Tuning a minibinder against a PTS EIIA domain

A histidine on a loop, flanked by an aspartate and a tyrosine, marked the binding site on this target, a bacterial PTS EIIA type-4 domain-containing protein. All structures and binding outcomes here were predicted by computer, not measured in an experiment.

Target sequence: MIGCLILSHGDVAQAYLDAVRQIIGECEHVYAMNCQHLTPKLLYDEIAHLLDSKDLEDGLFIFVSLRGGTCWNVAARIANQYGKVEVLSGINLSIVLSFVSKRDHYRFEEFGEVLLADGMRAISRSKHK

Starting binder, 83 residues: PLDRLREIFEVVKAEAKAEGVNVGLSLSLDPQGKVHIKAVMKDKNGNPYTFRFTLDANDPAVEQQFAGFARRIVMAVLYLSPN

Here is the predicted structure of the unmutated complex.
Amino acid sequence: MIGCLILSHGDVAQAYLDAVRQIIGECEHVYAMNCQHLTPKLLYDEIAHLLDSKDLEDGLFIFVSLRGGTCWNVAARIANQYGKVEVLSGINLSIVLSFVSKRDHYRFEEFGEVLLADGMRAISRSKHK
Amino acid sequence: PLDRLREIFEVVKAEAKAEGVNVGLSLSLDPQGKVHIKAVMKDKNGNPYTFRFTLDANDPAVEQQFAGFARRIVMAVLYLSPN
């Protein structure tokens, strides 16, 4: 099964997971991790440990807030060293909902573009011309 | 207990269809008394969605929980649908 890991400083990742659970209930292979007090080495080791589980054989998406921060840089290193890992930044609740609802219907290699499109479509303005 | 949940689902399925969402449902009861729910859905454009949920058949609120879940996943599909 394709899994996802939400990384954040502080409680933001857990809040996304809790919000998704409120809408659609329990979700298998959706993880939240607070990296606020982890060194880059410890963060890397925690993600690698997660990936060594057989439950993530179909791949992992790593969702981060800010591109270029420590969470992003460590996740990008993981993605370069593991065959089925992709990182998305600037995530929102819609990306997580799209992930859970659509992961059975796409190959891992196609799914990143679907998630990106869904996340961008969710961002809108009330004052638009 | 599954018969009652299927009755509730038929109401939600009709409401969803009026909004252009088609829903197929699979229910099973395991030996521990858990109801396993798999909903496969399509929006008006044919985009597919799958949701999974587990309920305790012995919970007195199981019908309310199921009805809430069923309606929330329809709303999620409507929200996520491109059109």

The binder's third strand ran past target Ser101, Lys102, Asp104 and His105, while its second helix met target Ile23, Ile24, Ser94, Leu97 and Ser98. Each mutant was built from and compared with the current lead, the best design up to that point.

1. Asn47 to Glu ranked better and became the current lead. On the third strand, the asparagine had made no lasting contact. Glutamate, longer and negatively charged, formed a salt bridge with target Lys102 and a hydrogen bond to target Tyr106, which probably explained the gain.

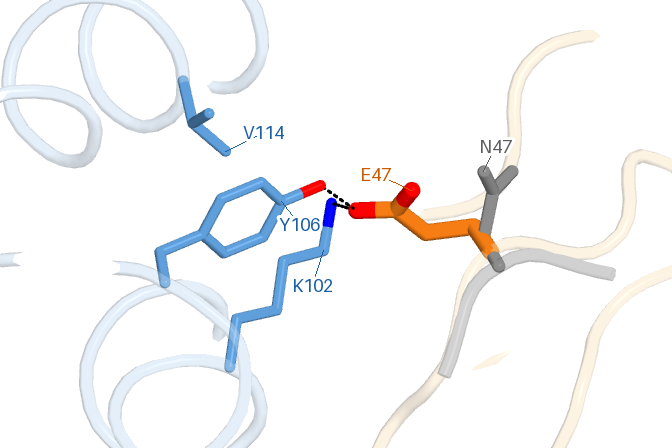
Binder Asn47 (old side chain, gray) to Glu (new, orange), with target Lys102, Tyr106 and Val114 in blue. Here and below, any dashes link polar atoms that lie close in one sampled model; the description keeps to bonds found in a majority of the models.

2. Thr50 to Asn was predicted to impair binding. Both residues paired backbone to backbone with target Ser101 and hydrogen-bonded to target His105, and asparagine even added a bond to target Asp104. The contacts did not explain the decline, and Thr50 stayed.

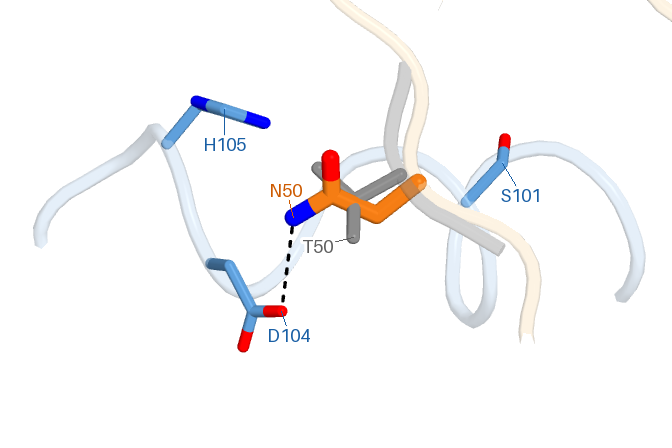
Binder Thr50 to Asn, with target Ser101, Asp104 and His105.

3. Arg52 to Lys with Leu80 to Ser ranked far worse. Lysine kept the strand's positive charge but not its salt bridge to target Asp104. On the helix, small, polar serine gave up leucine's packing against target Ser94, Leu97 and Ser98, and binder Tyr79 lost its bond to that Ser94. Either mutation could have been responsible.

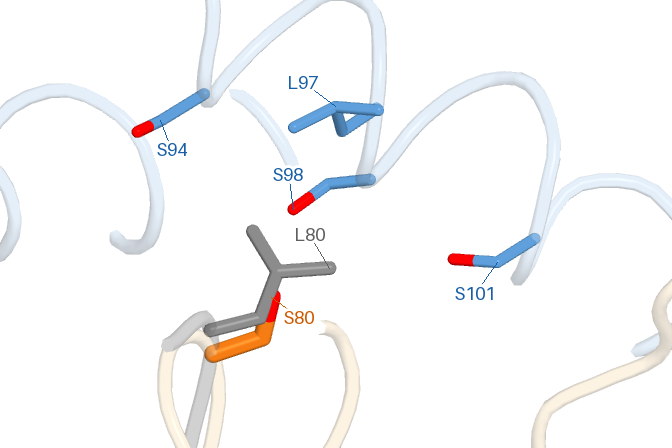
Binder Leu80 to Ser, with target Ser94, Leu97, Ser98 and Ser101.

4. With Leu80 to His and Pro82 to Tyr, computed binding went down sharply. Leucine's packing disappeared, as did the loop proline's contact with target Arg121, and neither new ring settled against the target. These polar aromatics may have fitted poorly, though their effects could not be separated.

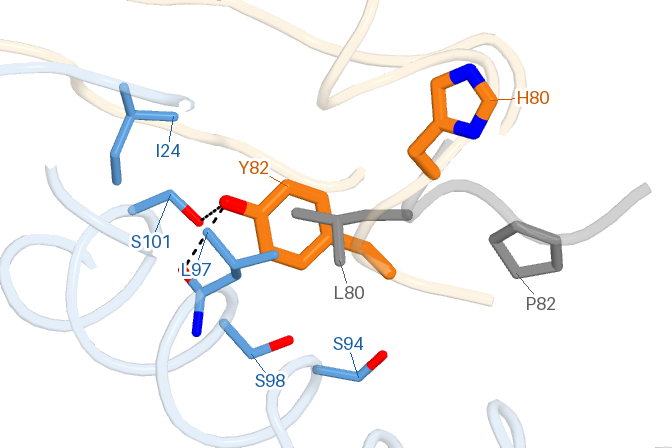
Binder Leu80 to His and Pro82 to Tyr, the old binder overlaid on the new pose, with target Ile24, Ser94, Leu97, Ser98 and Ser101.

5. Pro48 to Leu plus Phe53 to Asn was predicted to improve binding, and both were kept. Leucine lay against target His105 as proline had, while asparagine only grazed target Gly25, where phenylalanine had rested. Binder Glu47 now packed against target Tyr106, and binder Ile73 against target Ile24. Removing a proline may have relaxed the strand, but neither mutation was tested alone.

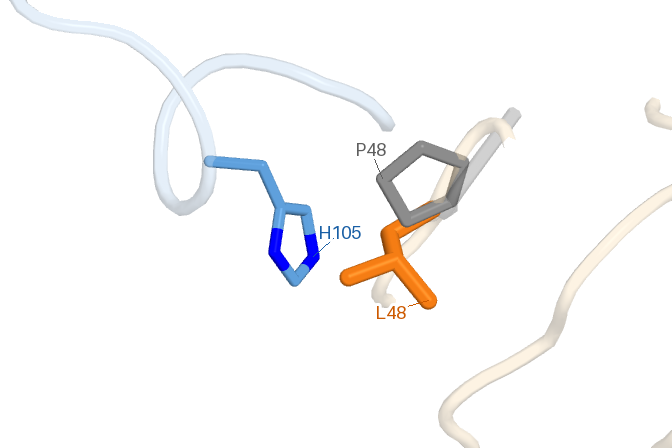
Binder Pro48 to Leu, beside target His105.

6. Predicted binding was weaker for Arg52 to Leu with Ile73 to Leu. Position 73 still touched target Ile24, but uncharged Leu52 could not form the salt bridge to target Asp104. That loss plausibly outweighed new hydrogen bonds to target Glu26 from binder Thr54 and the Leu52 backbone.

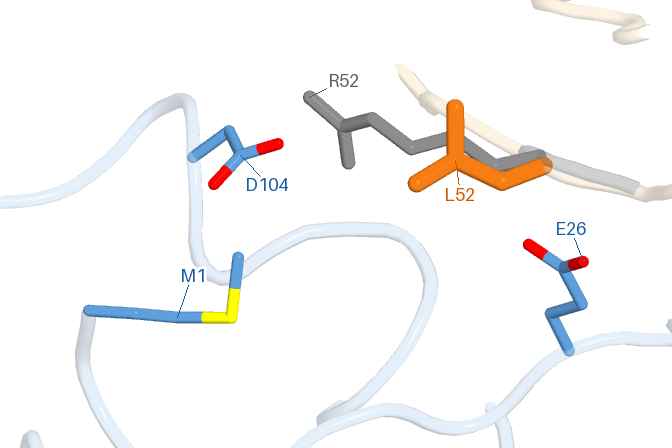
Binder Arg52 to Leu, with target Met1, Glu26 and Asp104.

7. Tyr49 to Phe ranked about the same and was not kept. Either ring rested against target Ser101 and Lys102, suggesting that tyrosine's hydroxyl added little at this strand position.

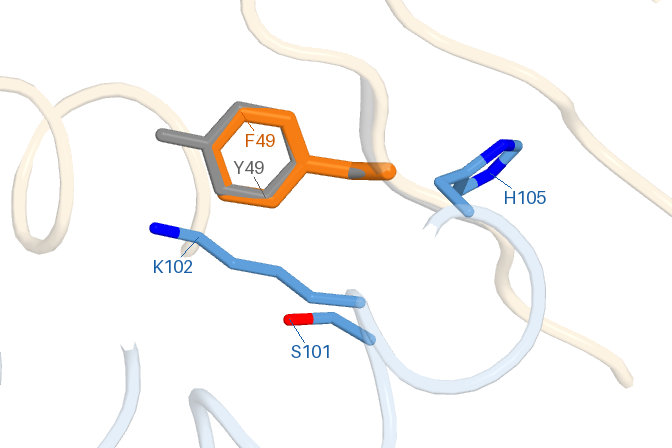
Binder Tyr49 to Phe, with target Ser101, Lys102 and His105.

8. Tyr79 to Ala left computed binding essentially unchanged, and the current lead stood. The helix lost its hydrogen bond to target Ser94, while binder Leu80 gained contact with that serine and binder Thr54 bonded to target Glu26. The tyrosine seemed dispensable.

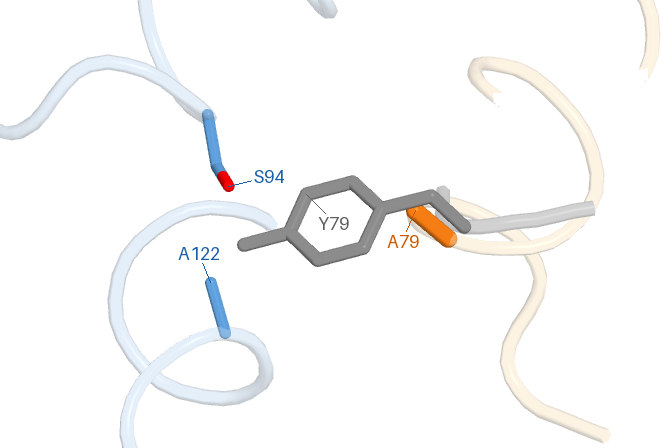
Binder Tyr79 to Ala, with target Ser94 and Ala122.

9. Ala39 to Leu combined with Tyr79 to Ala was expected to hurt binding. Since Ala79 alone had been neutral, suspicion fell on Leu39, in the second strand. Neither residue at 39 engaged the target, so the extra bulk may have disturbed the binder's own packing. Binder Leu80 also lost touch with target Ser98.

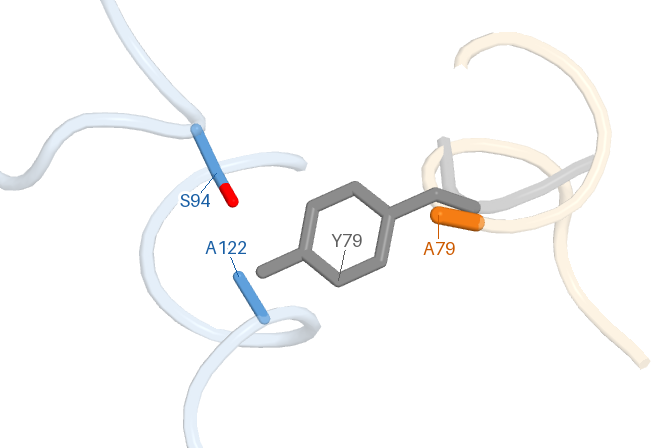
Binder Tyr79 to Ala in the double mutant, with target Ser94 and Ala122.

10. Asn53 to Lys with Tyr79 to Leu ranked worse. Lys53 and binder Thr54 gained backbone hydrogen bonds with target Glu26, but position 79 lost its bond to target Ser94, and binder Ile73 came away from target Ile24. As the tyrosine had seemed dispensable, the lost hydrophobic contact was perhaps the greater cost.

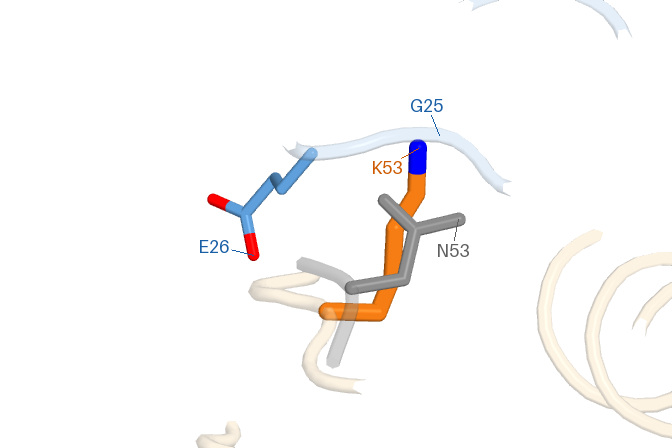
Binder Asn53 to Lys, with target Gly25 and Glu26.

11. After Tyr49 to Thr and Ser81 to Glu, computed binding went down. Threonine still met target Ser101 and Lys102, though presumably with less surface than a ring. In the loop, where serine had lacked a steady partner, glutamate only brushed target Arg121. Either change might have carried the penalty.

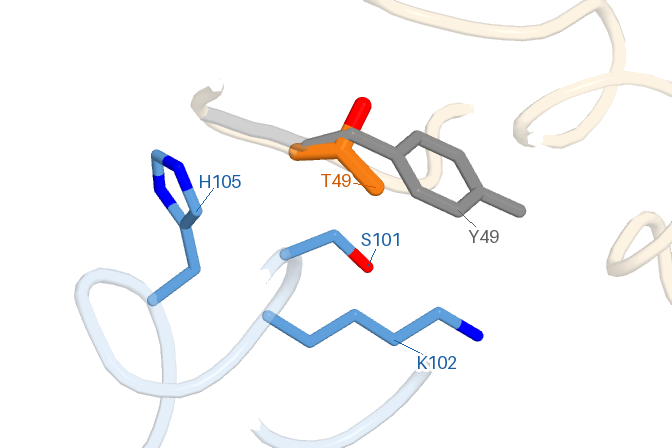
Binder Tyr49 to Thr, with target Ser101, Lys102 and His105.

12. Arg72 to Ile and Pro82 to Asp together were predicted to impair binding. Isoleucine kept the helix against target Ile23 but could not replace arginine's hydrogen bonds to the backbone of target Gln22 and Ile23. Aspartate, despite its complementary charge, hardly reached target Arg121, where proline had packed. Binder Ile73 also lost contact with target Ile24.

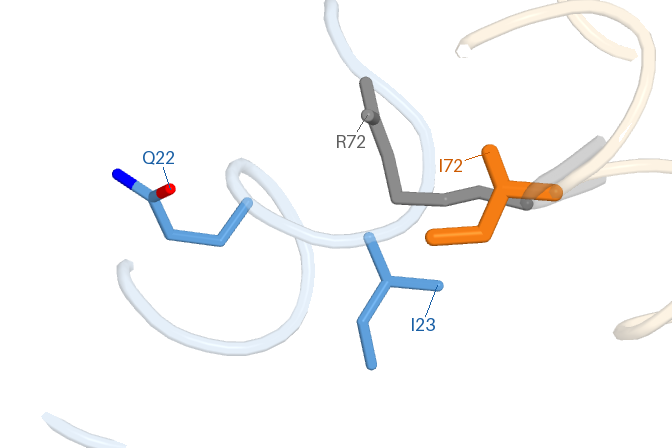
Binder Arg72 to Ile, with target Gln22 and Ile23.

13. Predicted binding was stronger with Ala76 to Val and Tyr79 to Leu, making this the current lead. Alanine had scarcely reached target Ile24, whereas valine packed against both it and target Leu97. Leu79 only skimmed the surface, and binder Leu80 gave up its contact with Leu97. Valine probably filled a hydrophobic gap, although it was never tested alone.

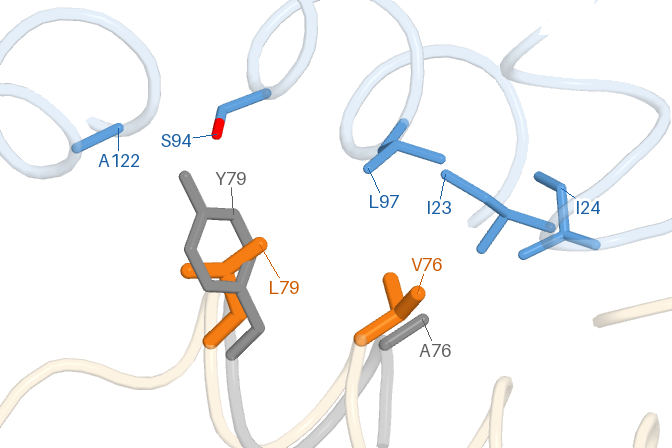
Binder Ala76 to Val and Tyr79 to Leu, with target Ile23, Ile24, Ser94, Leu97 and Ala122.

14. Thr54 to Lys with Leu80 to Tyr ranked worse. Lysine turned a hydrogen bond with target Glu26 into a salt bridge, and tyrosine bonded to the backbone of target Ser94 and Ser98. However, binder Val76 parted from target Leu97, and binder Pro82 from target Arg121. The large ring may have displaced its neighbors.

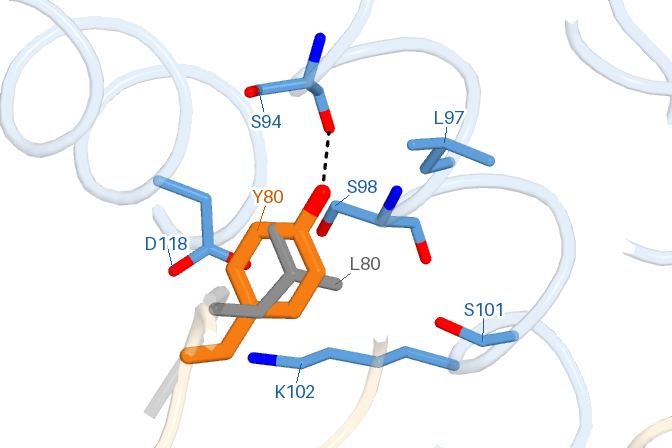
Binder Leu80 to Tyr, with target Ser94, Leu97, Ser98, Ser101, Lys102 and Asp118.

15. Val11 to Ile made no clear difference to predicted binding and was dropped. Binder Leu80 gained contact with target Ser94, but position 11, on the first helix, had no steady target contact with either side chain.

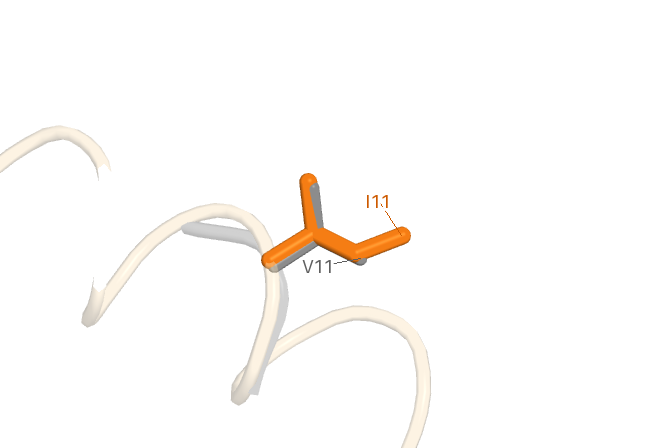
Binder Val11 to Ile, with no target residue near enough to draw.

16. Val11 to Ile paired with Thr54 to Ile ranked roughly level with the current lead, which stayed. Ile54 packed against target Glu26 instead of hydrogen-bonding to it, and binder Asn53 replaced Arg52 in bonding to that glutamate's backbone. Binder Val76 lost touch with target Ile24. Gains and losses apparently balanced.

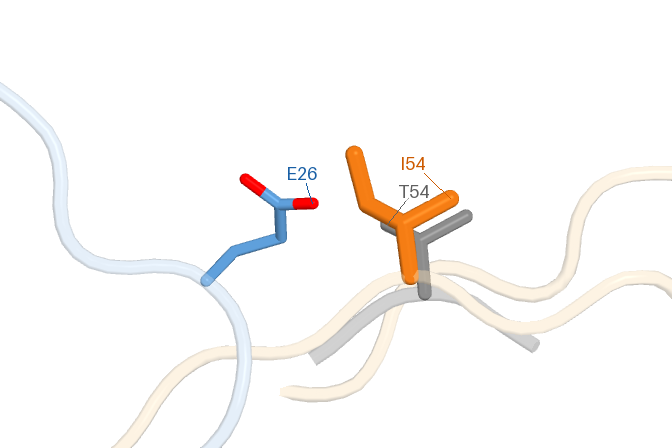
Binder Thr54 to Ile, beside target Glu26.

17. Under Phe69 to Val and Leu79 to Phe, computed binding held about steady, and neither was kept. The smaller valine still reached target Ile24, while Phe79 lay against target Ser94 and Ala122, and the strand's hydrogen bonds around target Glu26 rearranged. Added bulk at one helix position may have offset its removal at the other.

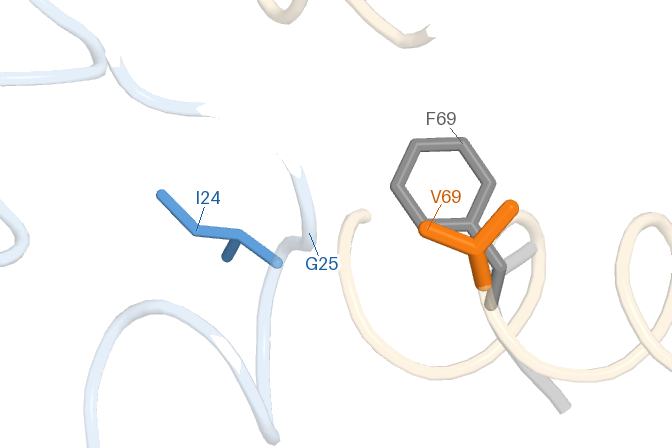
Binder Phe69 to Val, with target Ile24 and Gly25.

Mutant 13 was the best design overall. Carrying Glu47, Leu48, Asn53, Val76 and Leu79, it ranked far better than the start, and its interface was predicted with confidence.

Final sequence: PLDRLREIFEVVKAEAKAEGVNVGLSLSLDPQGKVHIKAVMKDKNGELYTFRNTLDANDPAVEQQFAGFARRIVMVVLLLSPN

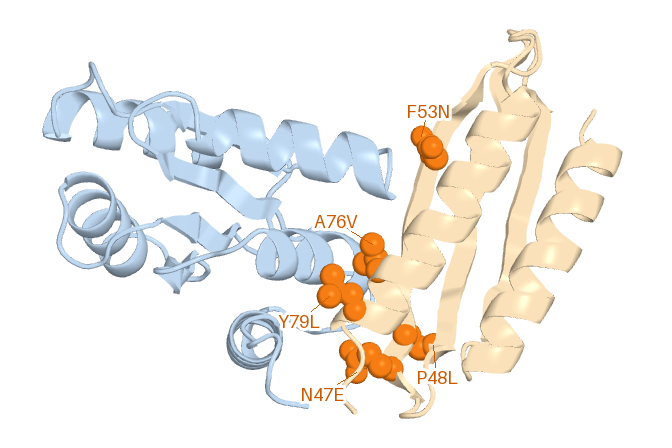
The final complex, with the target pale blue, the binder pale orange and side chains that differ from the start as orange spheres.

Along the binder's third strand, the predictions favored an acid at 47 for target Lys102 and Tyr106, an aromatic ring at 49, threonine at 50 beside target Ser101 and His105, and arginine at 52 for target Asp104. Leu48 and Asn53 were favored as a pair.

On the second helix, they favored arginine at 72 for the backbone of target Gln22 and Ile23, hydrophobic side chains at 69, 73 and 76 around target Ile24, and leucine at 80, followed by the loop proline at 82 against target Arg121. Much of that evidence came from paired mutations. Binder positions 11, 54 and 79 were more forgiving. The predictions argued against asparagine at 50, extra bulk at 39, and combinations that replaced either interface arginine, removed the ring at 49, or put polar or aromatic residues at 80 or 82.